# Reading an antibody interface with a RelE/StbE toxin

The target is a bacterial addiction module toxin of the RelE/StbE family. Its binding site spans helices, strands and loops, mixing hydrophobic and charged side chains.

Target sequence: MDKVTKALKALNEYERKVAKLILEKIIRKDFSNLDIKKLKSREDIFRIRKGKIRIIYRIDKKGEVFILTIERRSDKTYKGL

Starting antibody Fv: VH: QVQLQESGPGLVAPSQSLSITCTVSGFSLTLRIINWVRQPPGKGLEWLGMIRLFDSKSYNSALKSRLSISKDNSKSQVFLKMNSLHTDDTARYYCAREGLGAMRYWGQGTTLTVSS VL: DIVLTQSPASLSASVGETVTITCRASGNVKNYLAWYQQKQGKSPQLLVYSVSNLLDGVPSRFSGSGSGTQYSLKINSLQPEDFGSYYCQHSDSKPATFGGGTKLEIK

Backbone model:
Amino acid sequence: MDKVTKALKALNEYERKVAKLILEKIIRKDFSNLDIKKLKSREDIFRIRKGKIRIIYRIDKKGEVFILTIERRSDKTYKGL
Amino acid sequence: QVQLQESGPGLVAPSQSLSITCTVSGFSLTLRIINWVRQPPGKGLEWLGMIRLFDSKSYNSALKSRLSISKDNSKSQVFLKMNSLHTDDTARYYCAREGLGAMRYWGQGTTLTVSS
Amino acid sequence: DIVLTQSPASLSASVGETVTITCRASGNVKNYLAWYQQKQGKSPQLLVYSVSNLLDGVPSRFSGSGSGTQYSLKINSLQPEDFGSYYCQHSDSKPATFGGGTKLEIK
């Protein structure tokens, strides 16, 4: 099982559906209506934030998108550590 | 280098089934969209279907009942299956990978002749 | 489903002429419109994506334009290598469709 598939299985059903839609948008170079930030350490690496979901991707010189990570941010502050 | 190569049976009898394989190299199939397109001799391009991320599929509505698309990421292969062939299915069959929201990379195509 | 109507279906022109091929959509294609060139015996090749963006390596004499339901491919100063067939194509999150094609022949 690849890294992206494993990460998606760790999300709940709603989050997984949202992540899949975002992945398809960015693979097609559709960045509309996405909360995107460039990572300060790299010119070619970007972060998308949606709720607890974080998607990190890279764009190469030919403009192709590569998914680097998908992660779910835990809100341990509100749940009590 | 991104490459796609179609391989198929060449000649098939009417009423039989078609199976064409698209073998890809130079990229990972996992998060890419592959389209199937055919072109009858002397005619235009006809979209057949696509396989999207996570095995989601869309088909040409006129052909949907006869088409099946699948893939094997570990083998870098995408498969087109078409049932109940007629002579009108005679065409060159292409696979193409999406890039930039369009069919950026094309295979050379493979010719299918449906003849008794 | 979106239907794409290309015109003209065929066109004769001389080297050095400027030609325009049109693609009319039955509904709004939301900038998911591409143009392809196909030379006889060869696979289609992407020329223009997202209405007006040239793929790297495509000569600047090609230009795409349009919005809503009307789209065009313009070829300035035709060269011998430009003769062949041209297709518009739409693909968003729904099924893709091709126009009927335009055969561009030398006069």
């Amino acid at each position: 099982m690849d890294k992206v598939t494993k990460a998606l299985k760790a999300l709940n059903e709603y989050e997984r559906k949202v992540a899949k839609l975002i992945l398809e948008k960015i693979i097609r170079k559709d960045f509309s209506n996405l909360d995107i930030k460039k990572l300060k350490s790299r010119e070619d690496i970007f972060r998308i934030r949606k709720g607890k979901i974080r998607i990190i991707y890279r764009i190469d010189k030919k403009g192709e998108v590569f998914i680097l990570t998908i992660e779910r941010r835990s809100d341990k502050t509100y749940k009590g550590l | 280098q991104v490459q796609l190569q179609e391989s198929g049976p060449g000649l098939v009898a009417p009423s039989q089934s078609l199976s064409i394989t698209c073998t890809v190299s130079g990229f990972s199939l996992t998060l890419r969209i592959i389209n199937w397109v055919r072109q009858p001799p002397g005619k235009g391009l006809e979209w057949l279907g696509m396989i999207r991320l996570f095995d989601s599929k869309s088909y040409n509505s006129a052909l949907k009942s006869r088409l099946s698309i699948s893939k094997d990421n570990s083998k870098s292969q995408v498969f087109l299956k078409m049932n109940s062939l007629h002579t009108d299915d005679t065409a060159r069959y292409y696979c193409a990978r999406e890039g930039l929201g369009a069919m950026r990379y094309w295979g050379q195509g493979t010719t299918l002749t449906v003849s008794s | 489903d979106i239907v794409l109507t290309q015109s003209p279906a065929s066109l004769s022109a001389s080297v050095g002429e400027t030609v325009t091929i049109t693609c009319r959509a039955s509904g709004n294609v939301k900038n998911y419109l591409a143009w392809y060139q196909q030379k006889q015996g060869k696979s289609p090749q992407l020329l223009v994506y997202s209405v007006s963006n040239l793929l790297d390596g495509v000569p600047s004499r090609f230009s795409g334009s349009g919005s809503g339901t009307q789209y065009s491919l313009k070829i300035n100063s035709l060269q011998p290598e430009d003769f062949g067939s041209y297709y518009c194509q739409h693909s968003d999150s729904k099924p893709a469709t091709f126009g009927g094609g335009t055969k561009l022949e030398i006069k």

Numbering is sequential along each chain, and residues without a heavy-chain or light-chain label belong to the target. Every structure and outcome here comes from calculation, with nothing measured.

## Variant 1

Heavy-chain Ile33 rests against target Arg28, while heavy-chain Arg52 and Arg97 form salt bridges with Glu24 and Glu64, respectively. What follows from heavy-chain Ile33→Tyr, Arg52→Asn and Arg97→Tyr?

Prediction: The calculation strongly disfavors this variant and cannot place it reliably. Removing two charge pairs while adding bulk is a plausible cause.

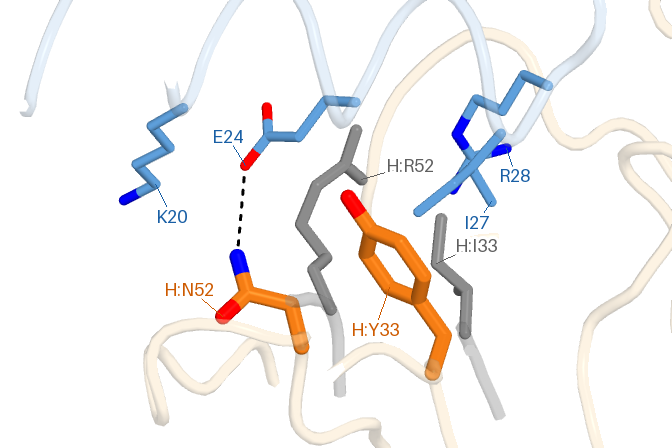
Heavy-chain Ile33→Tyr and Arg52→Asn near target Glu24 and Arg28, with old side chains gray, new ones orange and target residues blue. Here and below, any dashes link polar atoms that lie close in one sampled model; only those that persist from model to model count as bonds in the text.

## Variant 2

Heavy-chain Arg52 pairs with Glu24, and its neighbor, heavy-chain Leu53, contacts Leu23. How do heavy-chain Arg52→Thr and Leu53→Ile fare?

Prediction: They are predicted to be harmful. Isoleucine meets Leu23 and Glu24, but threonine only grazes Glu24. Since the hydrophobic contact survives, the missing salt bridge is the likelier cost.

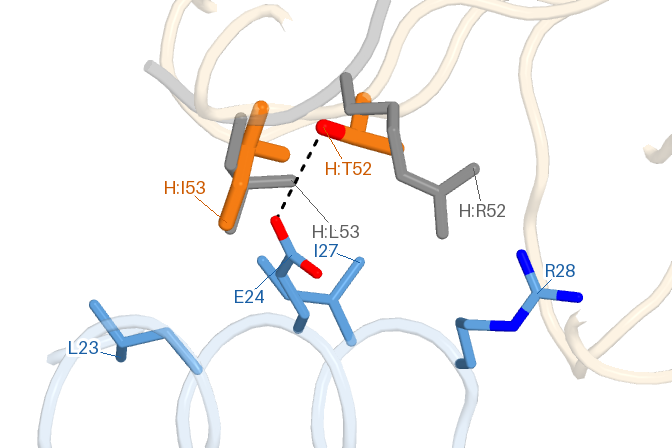
Heavy-chain Arg52→Thr and Leu53→Ile beside target Leu23 and Glu24.

## Variant 3

Heavy-chain Ile33 touches Arg28; heavy-chain Arg104 bridges to Glu64 and hydrogen-bonds to the Lys62 backbone. What do heavy-chain Ile33→Leu and Arg104→Tyr do?

Prediction: The pair is predicted to be harmless, and the start remains the running best. Leucine contacts Ile27, tyrosine skims Lys62, and heavy-chain Glu98 loses its bridge to Arg28. New packing against Ile27, also from heavy-chain Leu53 and Glu98, may compensate.

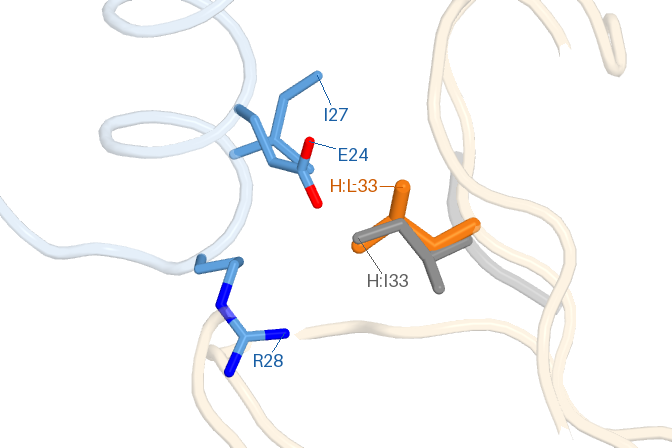
Heavy-chain Ile33→Leu near target Ile27 and Arg28.

## Variant 4

Heavy-chain Leu31 lies against Val4 and Ile67, and heavy-chain Phe54 against Leu8, Lys20 and Leu23. What happens with heavy-chain Leu31→Ile and Phe54→Tyr?

Prediction: This variant is disfavored. Isoleucine keeps only Ile67, tyrosine keeps only Lys20, and the Arg28 salt bridge and Lys29 packing disappear. Altered branching and an added hydroxyl may fit the hydrophobic patch poorly.

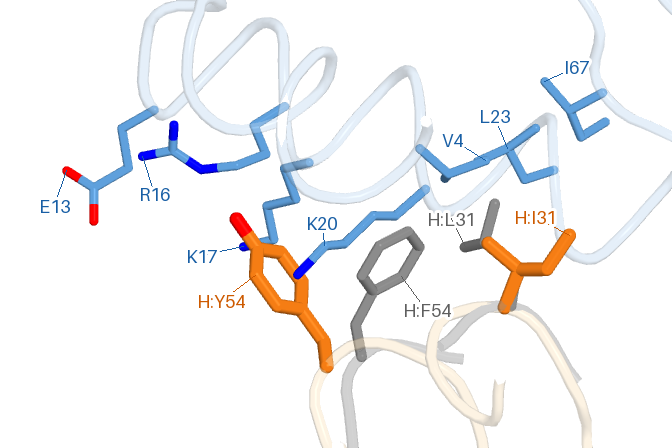
Heavy-chain Leu31→Ile and Phe54→Tyr near target Val4, Lys20, Leu23 and Ile67, with the old binder overlaid on the new pose.

## Variant 5

Heavy-chain Arg97 and Arg104 both pair with Glu64, the latter also bonding to the Lys62 backbone. How do heavy-chain Arg97→Lys and Arg104→Gly compare?

Prediction: The calculation disfavors them. Lysine retains its salt bridge, but glycine makes no lasting contact. Lysine's more limited hydrogen bonding or glycine's flexibility could be responsible.

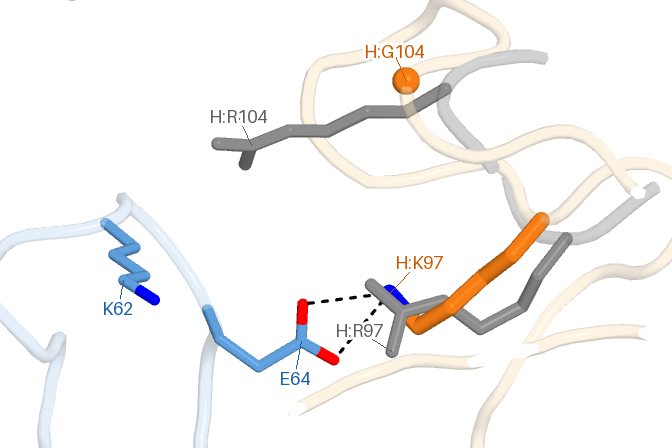
Heavy-chain Arg97→Lys and Arg104→Gly beside target Lys62 and Glu64.

## Variant 6

Target Arg28 lies against heavy-chain Ile33 and just reaches heavy-chain Gly101. What comes of heavy-chain Ile33→Thr and Gly101→Ser?

Prediction: They are predicted to be very harmful. Threonine disengages, serine only brushes Arg28, and the bridges to Glu24 and Arg28 vanish along with heavy-chain Leu53's packing against Leu23. Lost hydrophobic bulk or a reshaped loop may unsettle the neighbors.

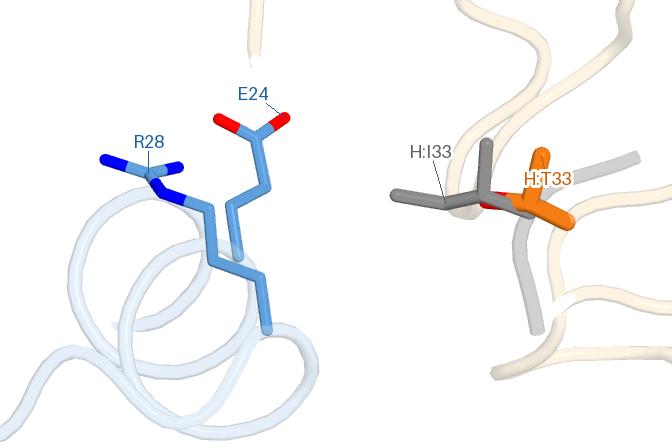
Heavy-chain Ile33→Thr near target Glu24 and Arg28.

## Variant 7

Heavy-chain Phe54 covers Leu8, Lys20 and Leu23; heavy-chain Arg97 pairs with Glu64, which heavy-chain Tyr105 grazes. What about heavy-chain Phe54→Ile, Arg97→Gly and Tyr105→Gln?

Prediction: The combination is disfavored. Isoleucine shifts to Lys17, Lys20 and Leu21, the other two hold no contact, and backbone bonds to Val65 and Lys62 go. Losing both an aromatic anchor and a charge pair probably lets the binder slide.

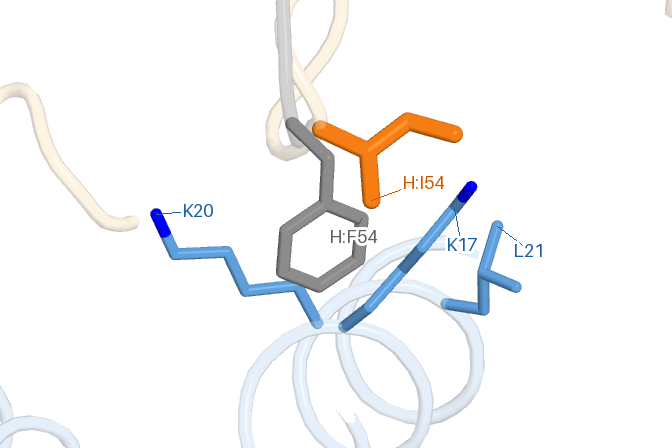
Heavy-chain Phe54→Ile near target Lys17, Lys20 and Leu21, with the old binder overlaid on the new pose.

## Variant 8

Heavy-chain Arg32 holds Glu64 and the Val65 backbone, and heavy-chain Phe54 covers the Leu8 patch. Light-chain Asp92 bonds through its backbone to Arg28, which light-chain Ser93 skims. How do heavy-chain Arg32→Tyr and Phe54→His fare with light-chain Asp92→Trp and Ser93→Val?

Prediction: They are strongly disfavored. No dependable pose emerges, so contacts cannot explain why, though replacing two well-connected heavy-chain residues is suspect.

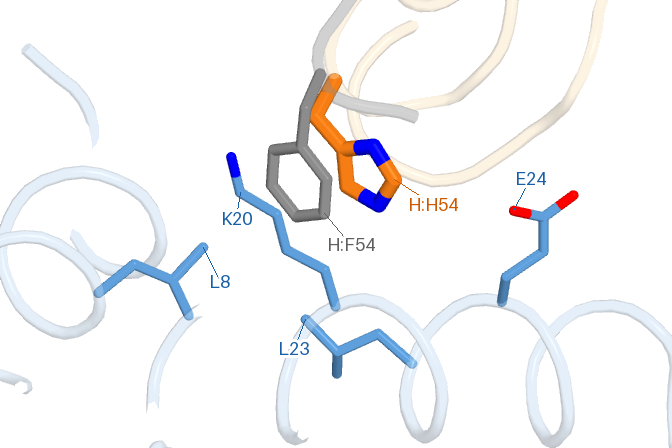
Heavy-chain Phe54→His near target Leu8, Lys20 and Leu23, with the variant overlaid on the earlier pose.

## Variant 9

Heavy-chain Ile33 and Leu100 touch Arg28 and Lys29, respectively; light-chain Tyr32 hydrogen-bonds to Asp30, and light-chain Ser91 to Arg28. What results from heavy-chain Ile33→Leu and Leu100→Ile with light-chain Tyr32→Asn and Ser91→Asp?

Prediction: The calculation is indifferent, so the running best stays. Leucine contacts Ile27 and Arg28, and aspartate forms a salt bridge with Arg28. These may offset isoleucine's faint contacts and the lost Asp30 bond.

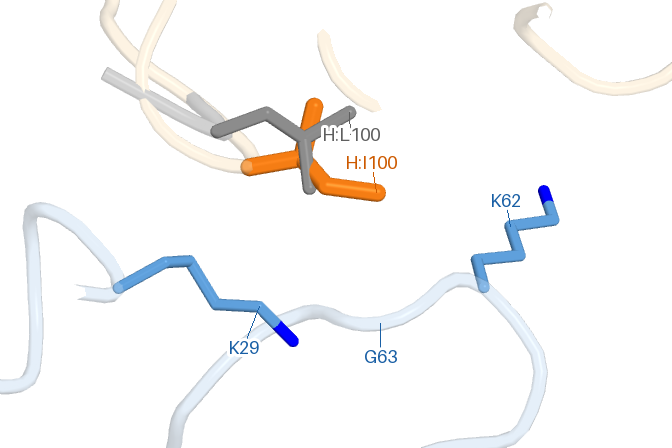
Heavy-chain Leu100→Ile near target Lys29, Lys62 and Gly63.

## Variant 10

Heavy-chain Ile34 and Ser56 lack steady contacts, while heavy-chain Glu98 and light-chain Asp92 engage Arg28. What do heavy-chain Ile34→Val, Ser56→Arg and Glu98→Asp do alongside light-chain Asp92→Ser?

Prediction: They are predicted to be harmless, but are not carried forward. Arginine bridges to Glu24, valine stays uninvolved, and aspartate and serine give up the bonds to Arg28. Gain and loss may cancel.

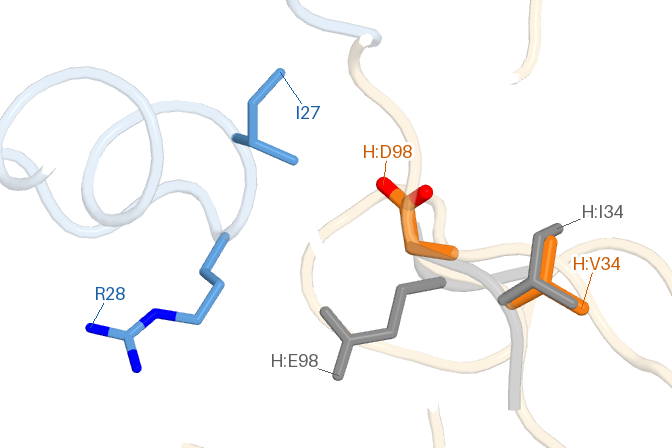
Heavy-chain Glu98→Asp and Ile34→Val with target Ile27 and Arg28.

## Variant 11

Heavy-chain Arg32 engages Glu64 and Val65, heavy-chain Phe54 the Leu8 patch, and heavy-chain Leu100 Lys29. What follows from heavy-chain Arg32→Met, Phe54→Leu and Leu100→Trp?

Prediction: The calculation heavily disfavors this set. Tryptophan spreads over Lys29, Lys62 and Gly63, but methionine disengages and leucine scarcely reaches Lys20. Extra packing apparently cannot replace the lost polar bonds and aromatic fit.

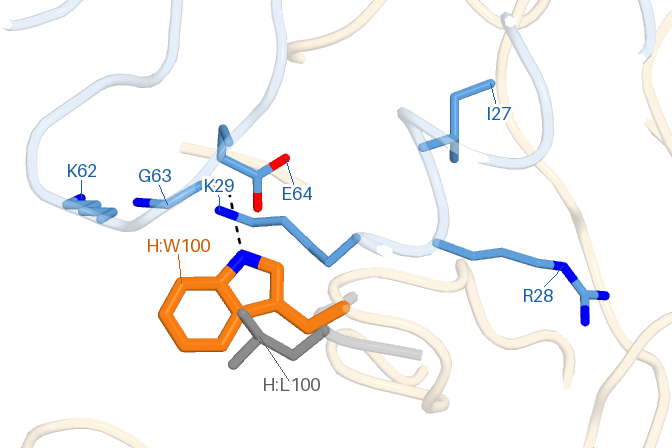
Heavy-chain Leu100→Trp near target Lys29, Lys62 and Gly63.

## Variant 12

Light-chain Ser91 and Asp92 both hydrogen-bond to Arg28 through their backbones, and the serine adds a side-chain bond. How do light-chain Ser91→Thr and Asp92→Gly fare?

Prediction: The pair is favored and becomes the running best. Both backbone bonds persist, the side-chain bond goes, and light-chain Tyr32 gains packing against Asp30. Removing a negative charge near Asp30, or freeing the backbone, may help the loop settle.

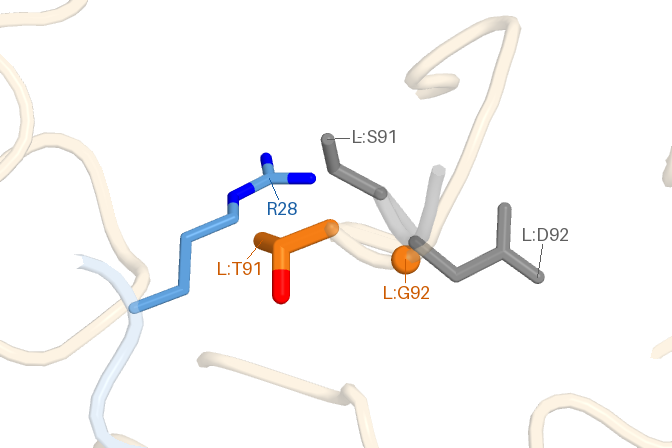
Light-chain Ser91→Thr and Asp92→Gly beside target Arg28.

## Variant 13

Heavy-chain Arg32 bonds to the Val65 backbone, heavy-chain Leu100 now touches Lys29 and Gly63, and light-chain Tyr32 holds Asp30. What happens with heavy-chain Arg32→Lys and Leu100→Phe plus light-chain Tyr32→Pro?

Prediction: They are predicted to be harmful. Phenylalanine meets Lys62 and Gly63, but lysine merely grazes Glu64 and proline leaves Asp30. Positive charge alone seems unable to reproduce arginine's hydrogen bonding.

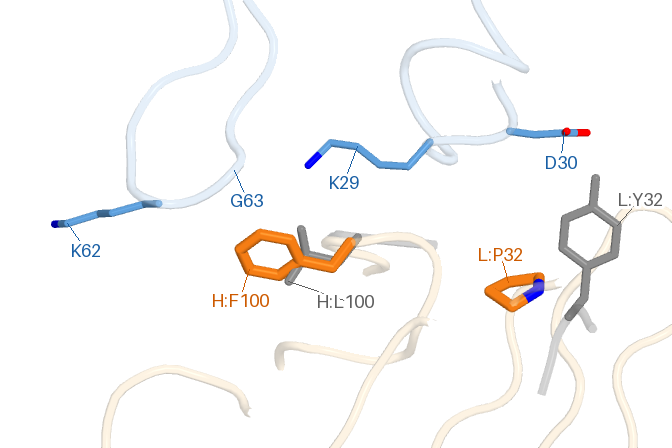
Heavy-chain Leu100→Phe and light-chain Tyr32→Pro near target Lys29, Asp30, Lys62 and Gly63.

## Variant 14

Heavy-chain Ser56 has no steady partner, light-chain Tyr32 packs and hydrogen-bonds with Asp30, and light-chain Ser93 brushes Arg28. What comes of heavy-chain Ser56→Arg with light-chain Tyr32→Phe and Ser93→Pro?

Prediction: Together they are predicted to be helpful, and all join the running best. Arginine bridges to Glu24, phenylalanine still rests on Asp30, and proline makes no steady contact. The added bridge plausibly pays off because, unlike in variant 10, the bonds to Arg28 survive.

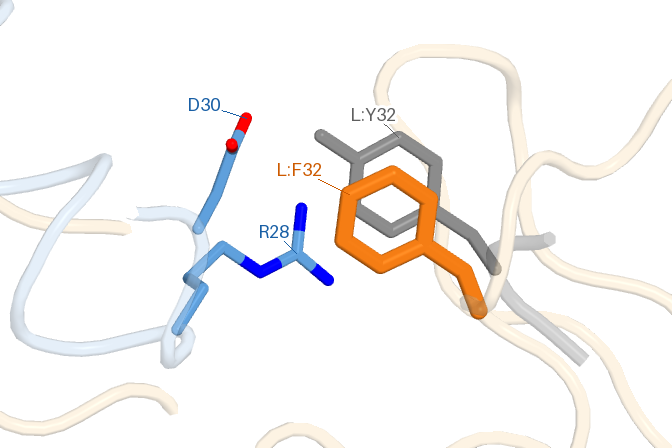
Light-chain Tyr32→Phe near target Arg28 and Asp30.

## Variant 15

Heavy-chain Arg32 bonds to Val65, heavy-chain Leu100 touches Gly63, heavy-chain Gly101 skims Arg28 and Lys29, and light-chain Phe32 meets Asp30. What about heavy-chain Arg32→Asn, Leu100→Asp and Gly101→Asp with light-chain Phe32→Lys?

Prediction: This variant is strongly disfavored. Heavy-chain Asp100 bridges to Lys29, but heavy-chain Asn32 and Asp101 find no partner, and the new lysine approaches Arg28. Charge repulsion and lost bonds, including that to Val65, likely outweigh the gain.

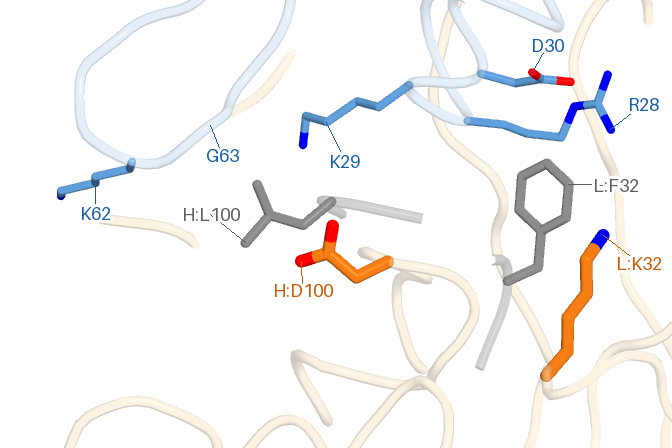
Heavy-chain Leu100→Asp and light-chain Phe32→Lys near target Arg28, Lys29 and Asp30.

## Variant 16

Heavy-chain Glu98 pairs with Arg28, while light-chain Asn31 has no lasting contact. What do heavy-chain Glu98→Asn and light-chain Asn31→Lys do?

Prediction: The calculation disfavors them. Neither new residue engages the target, and Arg28 loses heavy-chain Ile33 and its bond to light-chain Thr91 while gaining light-chain Pro93. Since variants 3 and 10 tolerate losing the bridge, nearby negative charge may matter more than the bridge itself.

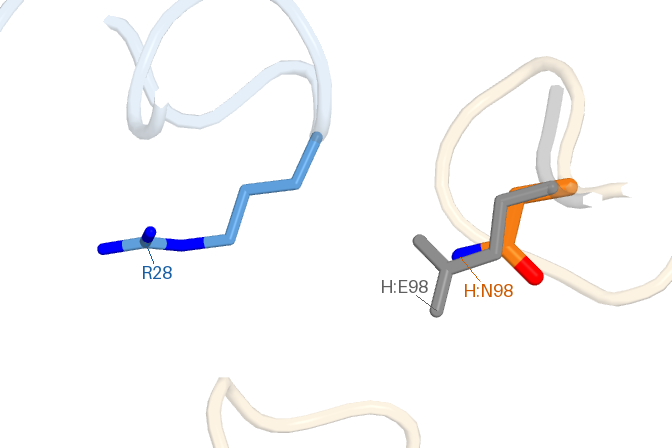
Heavy-chain Glu98→Asn beside target Arg28.

## Variant 17

Heavy-chain Arg32 bonds to Val65, heavy-chain Arg56 pairs with Glu24, and heavy-chain Tyr105 grazes Glu64. How do heavy-chain Arg32→Leu, Arg56→Lys and Tyr105→Phe compare?

Prediction: They are predicted to be very harmful. Leucine disengages, lysine hardly reaches Glu24, and phenylalanine still only grazes Glu64. Both arginine positions probably benefit from that side chain's reach and multiple hydrogen-bond donors.

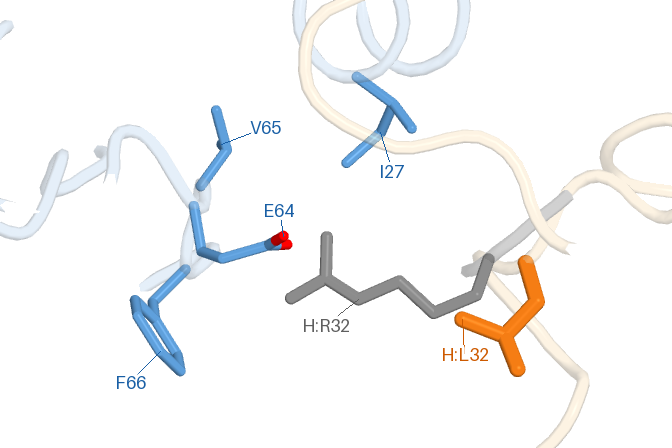
Heavy-chain Arg32→Leu near target Glu64 and Val65.

## Variant 18

Heavy-chain Arg104 engages Glu64 and the Lys62 backbone; heavy-chain Met103 and light-chain Asn31 and Pro95 lack steady contacts. What results from heavy-chain Met103→Ile and Arg104→Ala with light-chain Asn31→Arg and Pro95→Ser?

Prediction: The calculation favors the set, which becomes the running best. No new side chain steadily touches the target. Heavy-chain Arg32 regains its Glu64 bridge, heavy-chain Ile33 moves from Arg28 to Ile27, and heavy-chain Glu98 loses its bridge. Less crowding of arginines around Glu64 may help, but the contacts do not settle the cause.

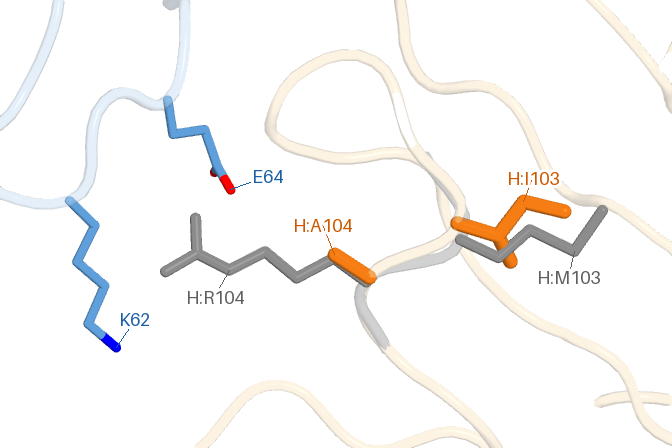
Heavy-chain Arg104→Ala and Met103→Ile with target Lys62 and Glu64.

## What this target wants

Variant 18 is the overall best, carrying the substitutions of variants 12, 14 and 18. It is strongly favored over the start, with a confidently modelled interface.

Final sequence: VH: QVQLQESGPGLVAPSQSLSITCTVSGFSLTLRIINWVRQPPGKGLEWLGMIRLFDRKSYNSALKSRLSISKDNSKSQVFLKMNSLHTDDTARYYCAREGLGAIAYWGQGTTLTVSS VL: DIVLTQSPASLSASVGETVTITCRASGNVKRFLAWYQQKQGKSPQLLVYSVSNLLDGVPSRFSGSGSGTQYSLKINSLQPEDFGSYYCQHTGPKSATFGGGTKLEIK

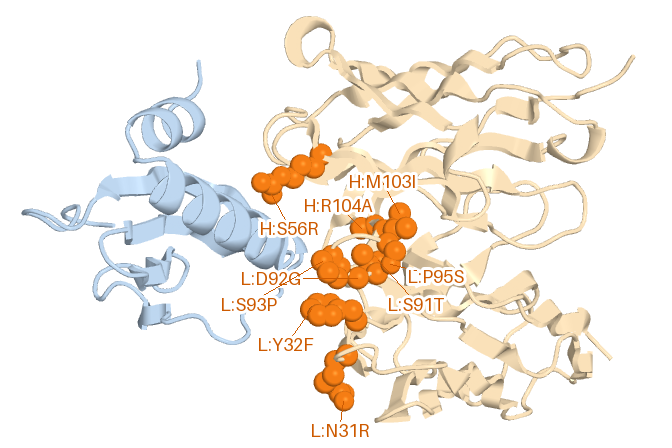
The final complex, with the target pale blue, the binder pale orange and side chains that differ from the start as orange spheres.

Substitutions always come in groups here, so each position's role is an inference. The predictions favor arginines facing the target's glutamates: heavy-chain Arg52 and Arg56 at Glu24, and heavy-chain Arg32 and Arg97 at Glu64, where heavy-chain Tyr105 adds a hydrogen bond. Heavy-chain Arg32 also holds the Val65 backbone.

They also favor closely fitted hydrophobic side chains: heavy-chain Leu31 on Val4 and Ile67, heavy-chain Leu53 on Leu23 and Ile27, heavy-chain Phe54 on Leu8, Lys20 and Leu23, and isoleucine or leucine at heavy-chain position 33. Light-chain Phe32 and Pro93 cover the stretch from Arg28 to Asp30.

The predictions disfavor every variant that replaces heavy-chain Arg32, Arg52, Phe54, Arg97 or Gly101, even conservatively. They also caution against neutralizing heavy-chain Glu98 or placing lysine beside target Arg28. Not every salt bridge is needed, however: the most favored design does without those of heavy-chain positions 98 and 104.